# A minibinder against indole-3-glycerol-phosphate synthase

The surface this binder covers on indole-3-glycerol-phosphate synthase from Archaeoglobi is built mostly from loops, with strands and helices contributing alongside them. It mixes aromatic and aliphatic side chains with charges of both signs. The binder is a helical miniprotein of 63 residues. All structures and outcomes described here are computed, and none has been measured.

Target sequence: MDFGFVDSLKGASKRGKNAVIAEVKVRSPIHGDLLRGRRIEDILMAYEKAGAAAISYITAEQFSGNFETLKKIVGHTDLPVLRKDFIRSREEVERTAEVEAAALLLIARHLKERTAEMVDFCYDHGIEPLVEVHHAEDLVYAENARAVLINNRDIDRMERDGGSLDVTAKIAEKIRAFKVSGSGIGSVEDLLFVLQYVDAALIGTAFMMAENTEGFVRQFVEARR

Starting binder: GLTEEEKILYKKILEEMFKRYPNVESAGDLEKLFEDMQEKYGDNKDLVEKAFPFFLDLVRRDS

Here is the predicted structure of the unmutated complex.
Amino acid sequence: MDFGFVDSLKGASKRGKNAVIAEVKVRSPIHGDLLRGRRIEDILMAYEKAGAAAISYITAEQFSGNFETLKKIVGHTDLPVLRKDFIRSREEVERTAEVEAAALLLIARHLKERTAEMVDFCYDHGIEPLVEVHHAEDLVYAENARAVLINNRDIDRMERDGGSLDVTAKIAEKIRAFKVSGSGIGSVEDLLFVLQYVDAALIGTAFMMAENTEGFVRQFVEARR
Amino acid sequence: GLTEEEKILYKKILEEMFKRYPNVESAGDLEKLFEDMQEKYGDNKDLVEKAFPFFLDLVRRDS
Repeated sequence: MDFGFVDSLKGASKRGKNAVIAEVKVRSPIHGDLLRGRRIEDILMAYEKAGAAAISYITAEQFSGNFETLKKIVGHTDLPVLRKDFIRSREEVERTAEVEAAALLLIARHLKERTAEMVDFCYDHGIEPLVEVHHAEDLVYAENARAVLINNRDIDRMERDGGSLDVTAKIAEKIRAFKVSGSGIGSVEDLLFVLQYVDAALIGTAFMMAENTEGFVRQFVEARR
Repeated sequence: GLTEEEKILYKKILEEMFKRYPNVESAGDLEKLFEDMQEKYGDNKDLVEKAFPFFLDLVRRDS
């Protein structure tokens, strides 16, 4: 049974819009301060007005995230909210369900053989797991997942040209579930490329760095080939 | 279990990896970053070995 996260993304596509998961990222260990004195509420409003189909929020402290802010975000938007963190325990799934986030990231290379039980546990608690994979080998752990995120940042190979988005093209053909591409998507061109292979895109840093947040996100949402 | 002293050093190691990351353009540069960190923190190579996978996870997340 879909739990609203995937349905919202499918809904955007049915309306002729690109299915975009827009990420709130306050600070980056690499890029520094991304919020730049803005309020999270204003970012959420810009994302929603631009037509994003879902919100992603990173709760990890290294990104200046925290769980209390997740709770506020869920309460402030009607869009489904994906929690991203380094989840390893059932207790974190329960906490996420209590604040009524719609989805939770599970990382296949971290959980390995435990991925399937964590996926089932999410479904049992009314949370849609989004299982992140980096390589085709990770897919063995994600067989019971109805939604998969392909992470284009392949540090093991360190490709600096269009090669990183080629990871999406290669891995997507092996996935029958709903597919999301994330990392390395910084332009409408990048978005349109990955959407040839996947159902939705997750974008964070590029949106947070934009001078005109609403306008920039709208370009992605409304772009056509 | 890390001691409190080890937790402080672990955080410092992680922060320094991020300070060096802008110079990384290849898998080889990344390998050299790891090797340089192990040499610098020789008495605490185990902490560098623990921090490096998490550093990579954070880089993968920061997109």

Most of the starting interface comes from the binder's third helix and the short tail after it. Binder F54, D57 and L58 gather around target F86, while binder L30, L56, V59 and R60 surround target I155. Binder R61 reaches target K84 and E132. Target P29 and I30 meet the binder's first helix, through F18 and Y21, and its tail, through D62. Each trial modifies the current lead, which at first is the starting design.

## The F86 patch and the I155 loop

Trial 1, D57→L, is predicted to destabilize the complex. In the current lead, this third-helix aspartate lies against target F86 and H110 and forms a hydrogen bond with the histidine. Leucine cannot make that bond, which may account for the loss. The variant has no reliable placement on the target, so its own contacts are unknown.

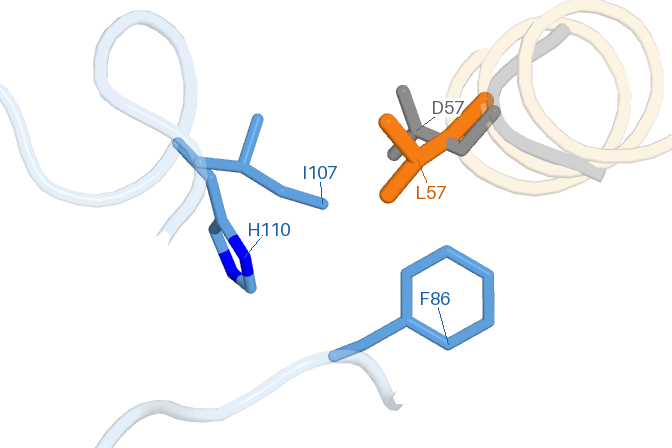
Binder D57→L beside target F86, I107 and H110, with the old side chain in gray, the new one in orange and target residues in blue. These views use one predicted model apiece and draw its polar contacts as dashes; the text follows the consensus of the predictions, so the two can differ.

Trial 2 combines D57→N/L58→T, and the predicted destabilization is large. Asparagine removes the charge beside target H110, while threonine shortens a side chain that rests on target Q62, F63 and F86 and is less suited to a helix. The binder's position is again uncertain, and the damage cannot be divided between the two substitutions.

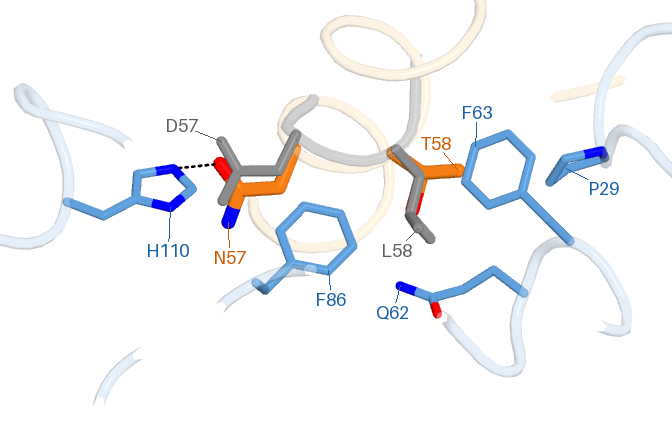
Binder D57→N/L58→T with target P29, Q62, F63, F86 and H110.

In trial 3, L30→F leaves the predicted stability about where it was. Leucine and phenylalanine both contact target I155 from the binder's second helix, so the site appears to accept a ring without profiting from it. A new hydrogen bond between binder Y21 and target R153 brings no clear net advantage, and the leucine stays.

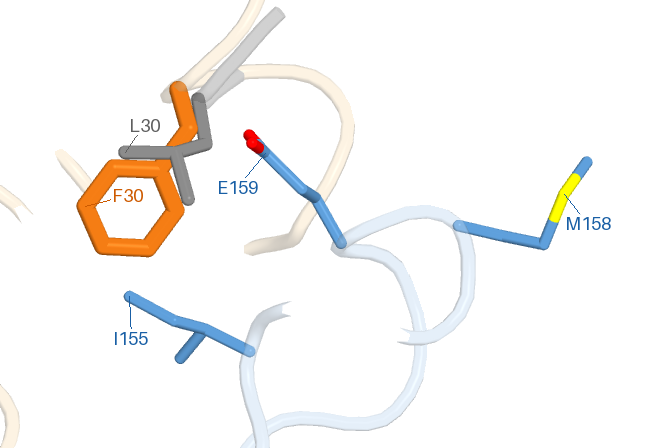
Binder L30→F near target I155, M158 and E159.

With D57→G, trial 4 is predicted to destabilize the complex severely, and no dependable binding geometry emerges. Glycine gives up both the hydrogen bond to target H110 and the side-chain contact with target F86, and it tends to loosen helices. That could explain why it fares worse than leucine, which at least retains bulk and helical preference.

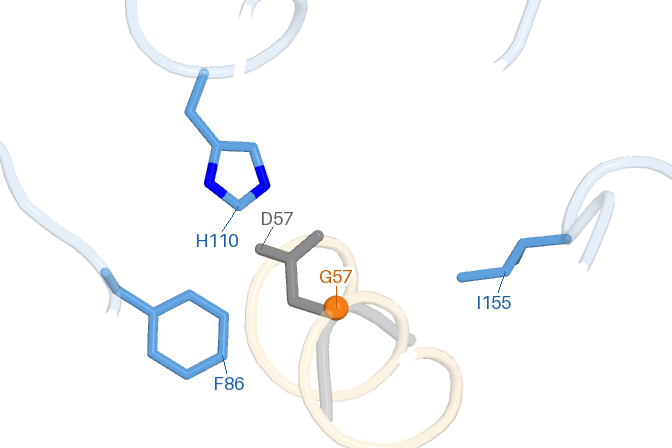
Binder D57→G with target F86, H110 and I155.

## The binder's connecting loop and tail

Trial 5 makes V24→L, with no appreciable effect on predicted stability. The valine sits in the loop before the binder's second helix and only grazes target M158. Leucine extends to target R160 as well, but just as lightly, probably burying too little surface to matter. It is not carried forward.

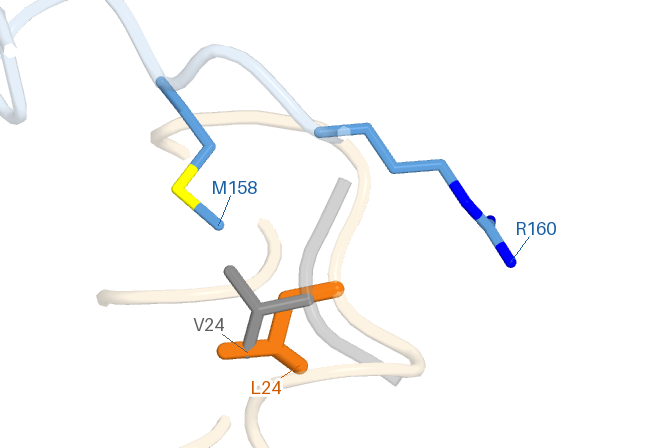
Binder V24→L near target M158 and R160.

The tail substitution D62→E, in trial 6, is predicted to be roughly neutral. Glutamate preserves the salt bridge to target K25, the hydrogen bond to S28 and the packing against I30. It loses contacts with target P29 and F63 and the bond to the I30 backbone, while its own backbone gains a bond to target R153. Either acid seems able to serve the main polar partners, and the current lead keeps aspartate.

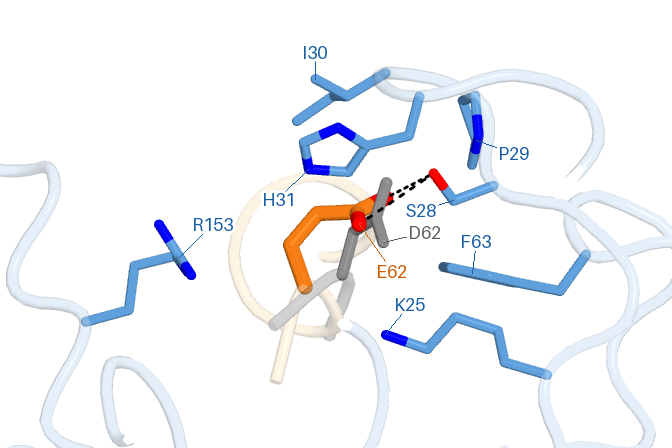
Binder D62→E among target K25, S28, P29, I30, H31, F63 and R153.

## The third helix between F86 and D156

Trial 7, L58→M, is predicted to destabilize the complex strongly. The leucine fits against target Q62, F63 and F86, whereas the methionine variant cannot be placed with confidence. Both residues are hydrophobic and similar in size, so I suspect this patch depends on leucine's branched shape, which a flexible, linear side chain does not reproduce.

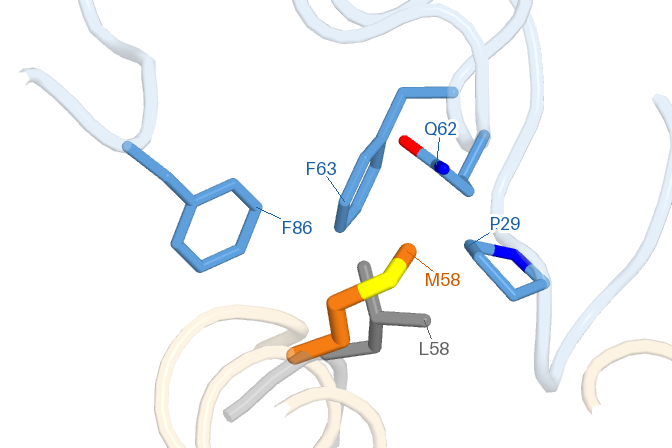
Binder L58→M with target P29, Q62, F63 and F86.

For L56→P/R61→G in trial 8, the prediction is a much less stable complex, with no well-defined arrangement of the partners. Proline replaces a leucine that contacts target I155 and is likely to distort the third helix. Glycine removes the arginine's salt bridge to target E132 and its packing against target I58, F63 and K84. Either substitution, or both, could be responsible.

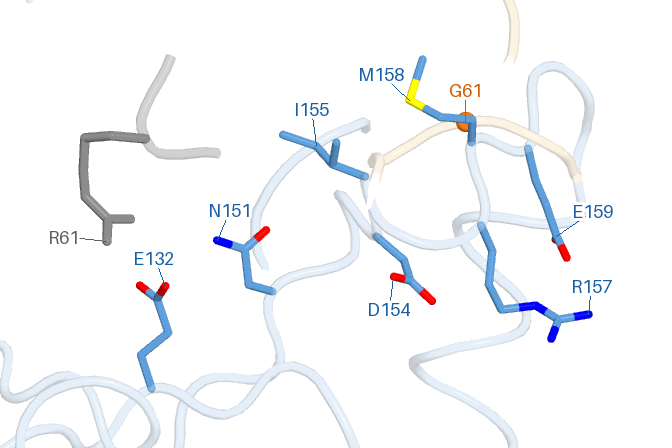
Binder R61→G, with the variant overlaid on the earlier design's pose, near target E132, N151, D154, I155 and R157 to E159.

Trial 9 introduces L56→K, which is predicted to stabilize the complex. Lysine keeps the contact with target I155 and adds a salt bridge to the adjacent D156. Its hydrocarbon stem and charged tip seem well matched to a hydrophobic residue next to an acid. Nearby, binder S26 and A27 gain contacts with target R160 and D156, respectively, and binder D29 pairs with target R160. Binder F54 and D62 give up some contacts, but the balance is favorable and this variant becomes the current lead.

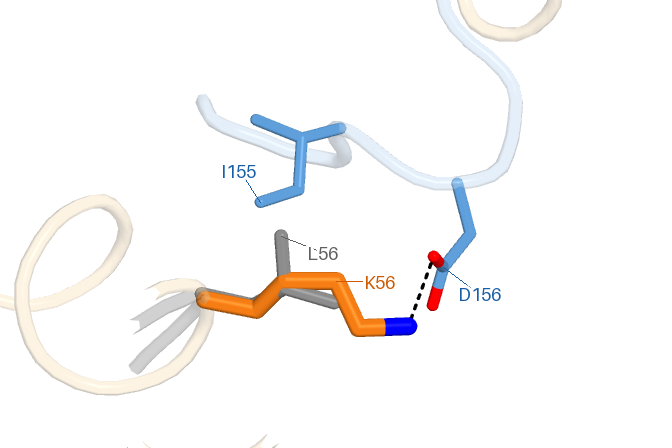
Binder L56→K beside target I155 and D156.

In trial 10, L30→V/R60→N is predicted to stabilize the complex further. Valine maintains the second helix's contact with target I155. The arginine had a salt bridge to target D156 and lay against H134 and I155, but it also stood close to the positive charge of target R109. Asparagine gives up those interactions, retains the backbone hydrogen bond to target N151 and bonds to the backbone of target I155.

Packing also develops between binder F54 and target F86, binder F55 and target I155, and binder K56 and target D156. Relief of charge repulsion is a plausible contributor, although neither substitution is tested alone. Both are carried forward.

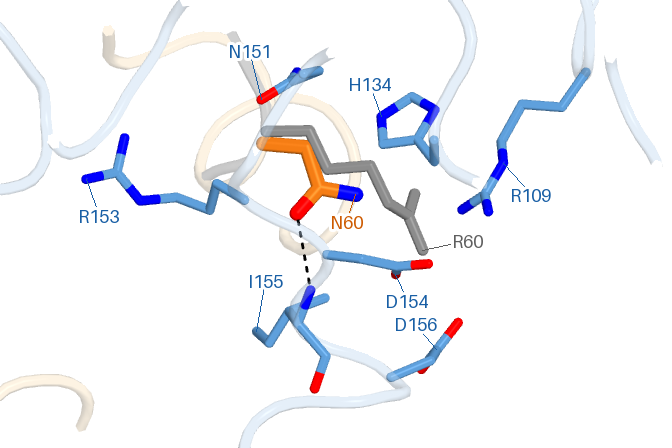
Binder R60→N among target R109, H134, N151 and R153 to D156.

Trial 11 tests N60→V and yields a complex predicted to be less stable. Valine touches target H134, but the hydrogen bonds to target N151 and I155 disappear, as does the contact of binder F55 with I155. New packing by binder A27 and D62 does not make up for this. Since valine is also uncharged, the comparison suggests that asparagine offers more than the absence of a positive charge, probably through its hydrogen bonding.

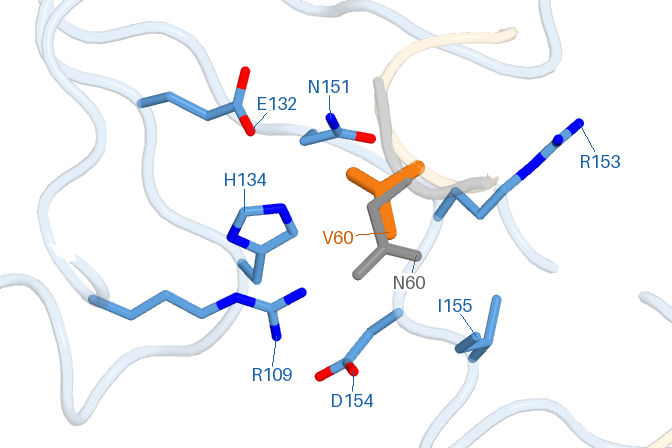
Binder N60→V with target R109, E132, H134, N151 and R153 to I155.

## Around target F63 and K84

L58→I, the substitution in trial 12, is predicted to destabilize the complex. In the current lead, leucine contacts target Q62 and F86. Isoleucine reaches both and adds target P29 and F63, while binder F18 loses its contact with target I30. The wider reach does not explain the outcome. Branching nearer the backbone may seat the helix less well, which would fit with the methionine result in pointing to a specific shape requirement.

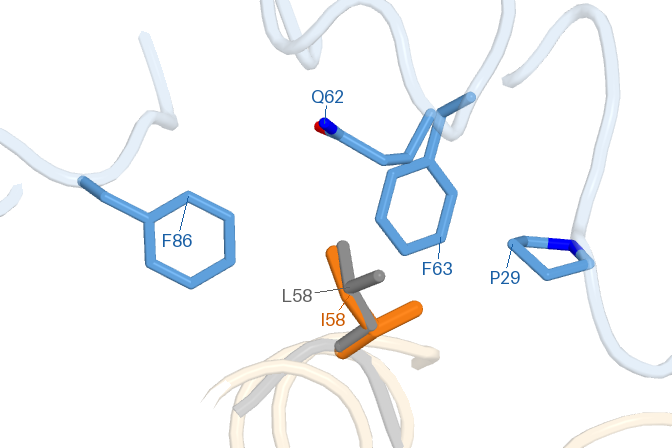
Binder L58→I beside target P29, Q62, F63 and F86.

Trial 13 makes R61→M, and the model predicts a more stable complex. Arginine forms a salt bridge with target E132, but at the price of lying beside the positively charged target K84. Methionine keeps the packing against target F63 and F86, adds target I58 and D85, and hydrogen-bonds to K84 through its backbone. A neutral, flexible side chain apparently suits this partly hydrophobic site well enough to outweigh the lost ion pair. The substitution joins the current lead.

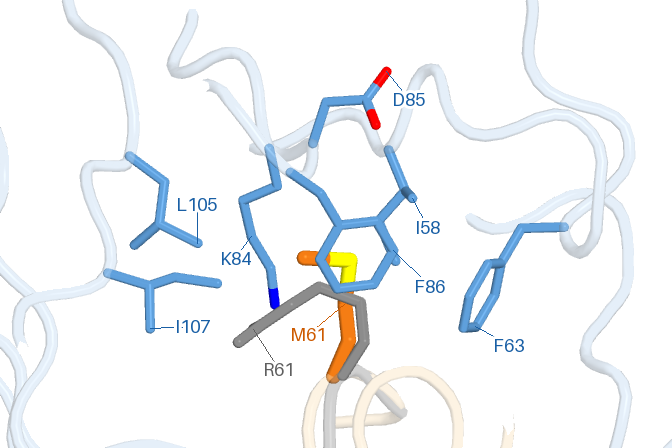
Binder R61→M among target I58, F63, K84, D85, F86, L105 and I107.

## The flanks at target I155 and Q62

In trial 14, F55→L is predicted to destabilize the complex substantially. The phenylalanine on the third helix rests against target I155, which the smaller leucine hardly reaches, and a new contact between binder V24 and target M158 does not compensate. The ring's reach seems important. It may also brace the binder's own fold, though the interface contacts cannot establish that.

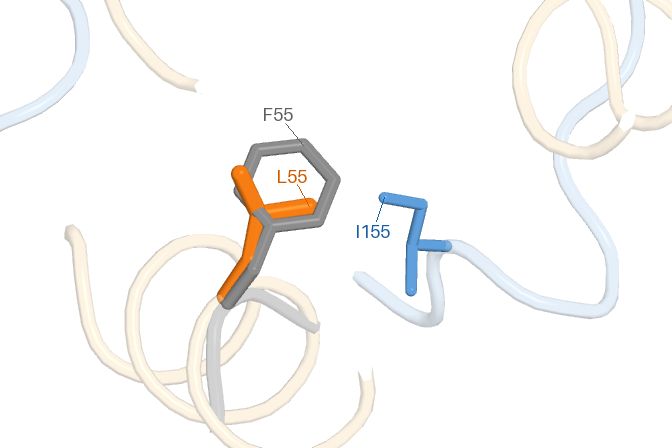
Binder F55→L next to target I155.

Trial 15 places L14→K in the first helix, and predicted stability falls. Leucine only brushes target Q62, and lysine makes no persistent contact with the target. Elsewhere, binder F54 loses target F86 while binder A27 gains target R157. The effect is probably indirect, perhaps because a charge here disturbs the packing between the binder's helices.

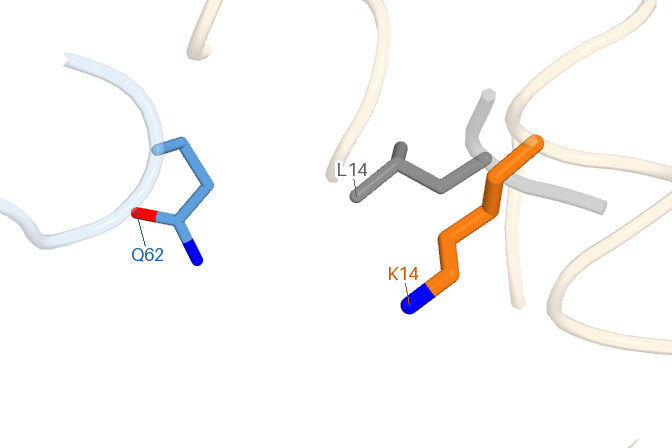
Binder L14→K near target Q62.

Predicted stability is essentially unchanged by F54→L in trial 16. Phenylalanine lies against target Q62 and F86, whereas leucine retains only a glancing contact with Q62, and binder V59 picks up target R153. Either the ring contributes little or the new contact offsets its loss, which cautions against blaming the preceding result on the F86 contact alone. The current lead keeps F54.

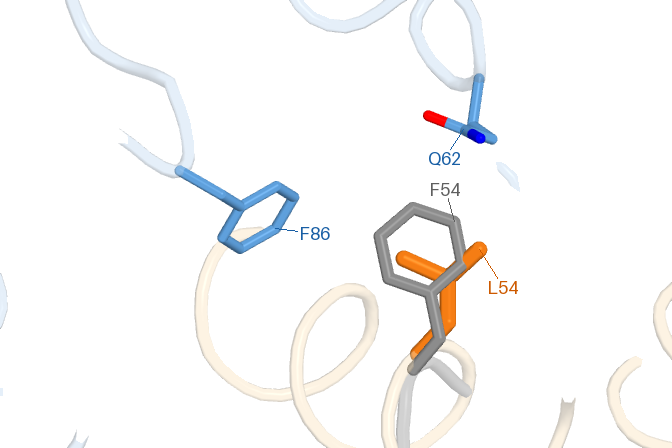
Binder F54→L with target Q62 and F86.

Trial 17, K56→F, is predicted to destabilize the complex. The ring still contacts target I155 and D156, but it cannot form the salt bridge. Backbone hydrogen bonds from binder E25 to target R160 and from binder A27 to target M158 are lost as well. Lysine has now outperformed both leucine and phenylalanine here, which supports the inference that its charge matters.

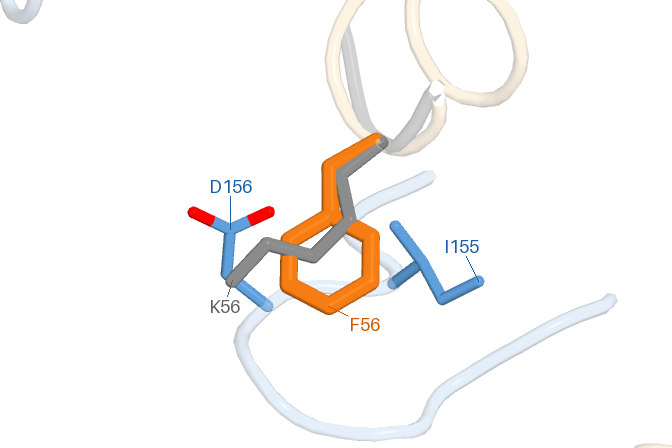
Binder K56→F beside target I155 and D156.

## The interface as a whole

The best design is the one from trial 13, carrying L30→V/L56→K/R60→N/R61→M. Its interface is modelled with confidence, and its complex is predicted to be far more stable than the starting one.

Final binder: GLTEEEKILYKKILEEMFKRYPNVESAGDVEKLFEDMQEKYGDNKDLVEKAFPFFKDLVNMDS

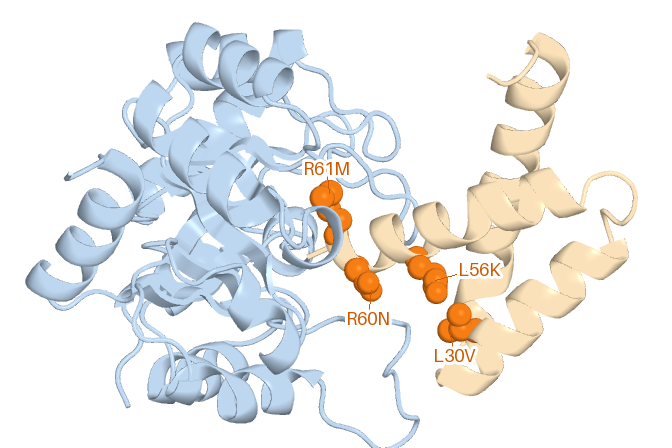
The whole final complex, with the target in pale blue, the binder in pale orange and side chains that differ from the start as orange spheres.

The predictions favor an interface carried by binder positions 55 to 61. Toward target I155 and D156, they prefer a large aromatic residue at 55, a lysine at 56 that can both pack and pair with the acid, and a small hydrogen-bonding amide at 60. Around target F86, they prefer aspartate at 57 to engage target H110, leucine specifically at 58, and a neutral, hydrophobic methionine at 61 beside target K84. In the tail, either acid at 62 can pair with target K25. Binder positions 24, 30 and 54 tolerate the hydrophobic alternatives tried.

The same predictions argue against glycine or proline in the third helix, a charge at binder position 14, and purely hydrophobic replacements for binder K56, D57 or N60. They also discourage seemingly conservative swaps at 55 and 58. Arginine beside target K84, and possibly beside target R109, appears best avoided even when it finds an acid to pair with.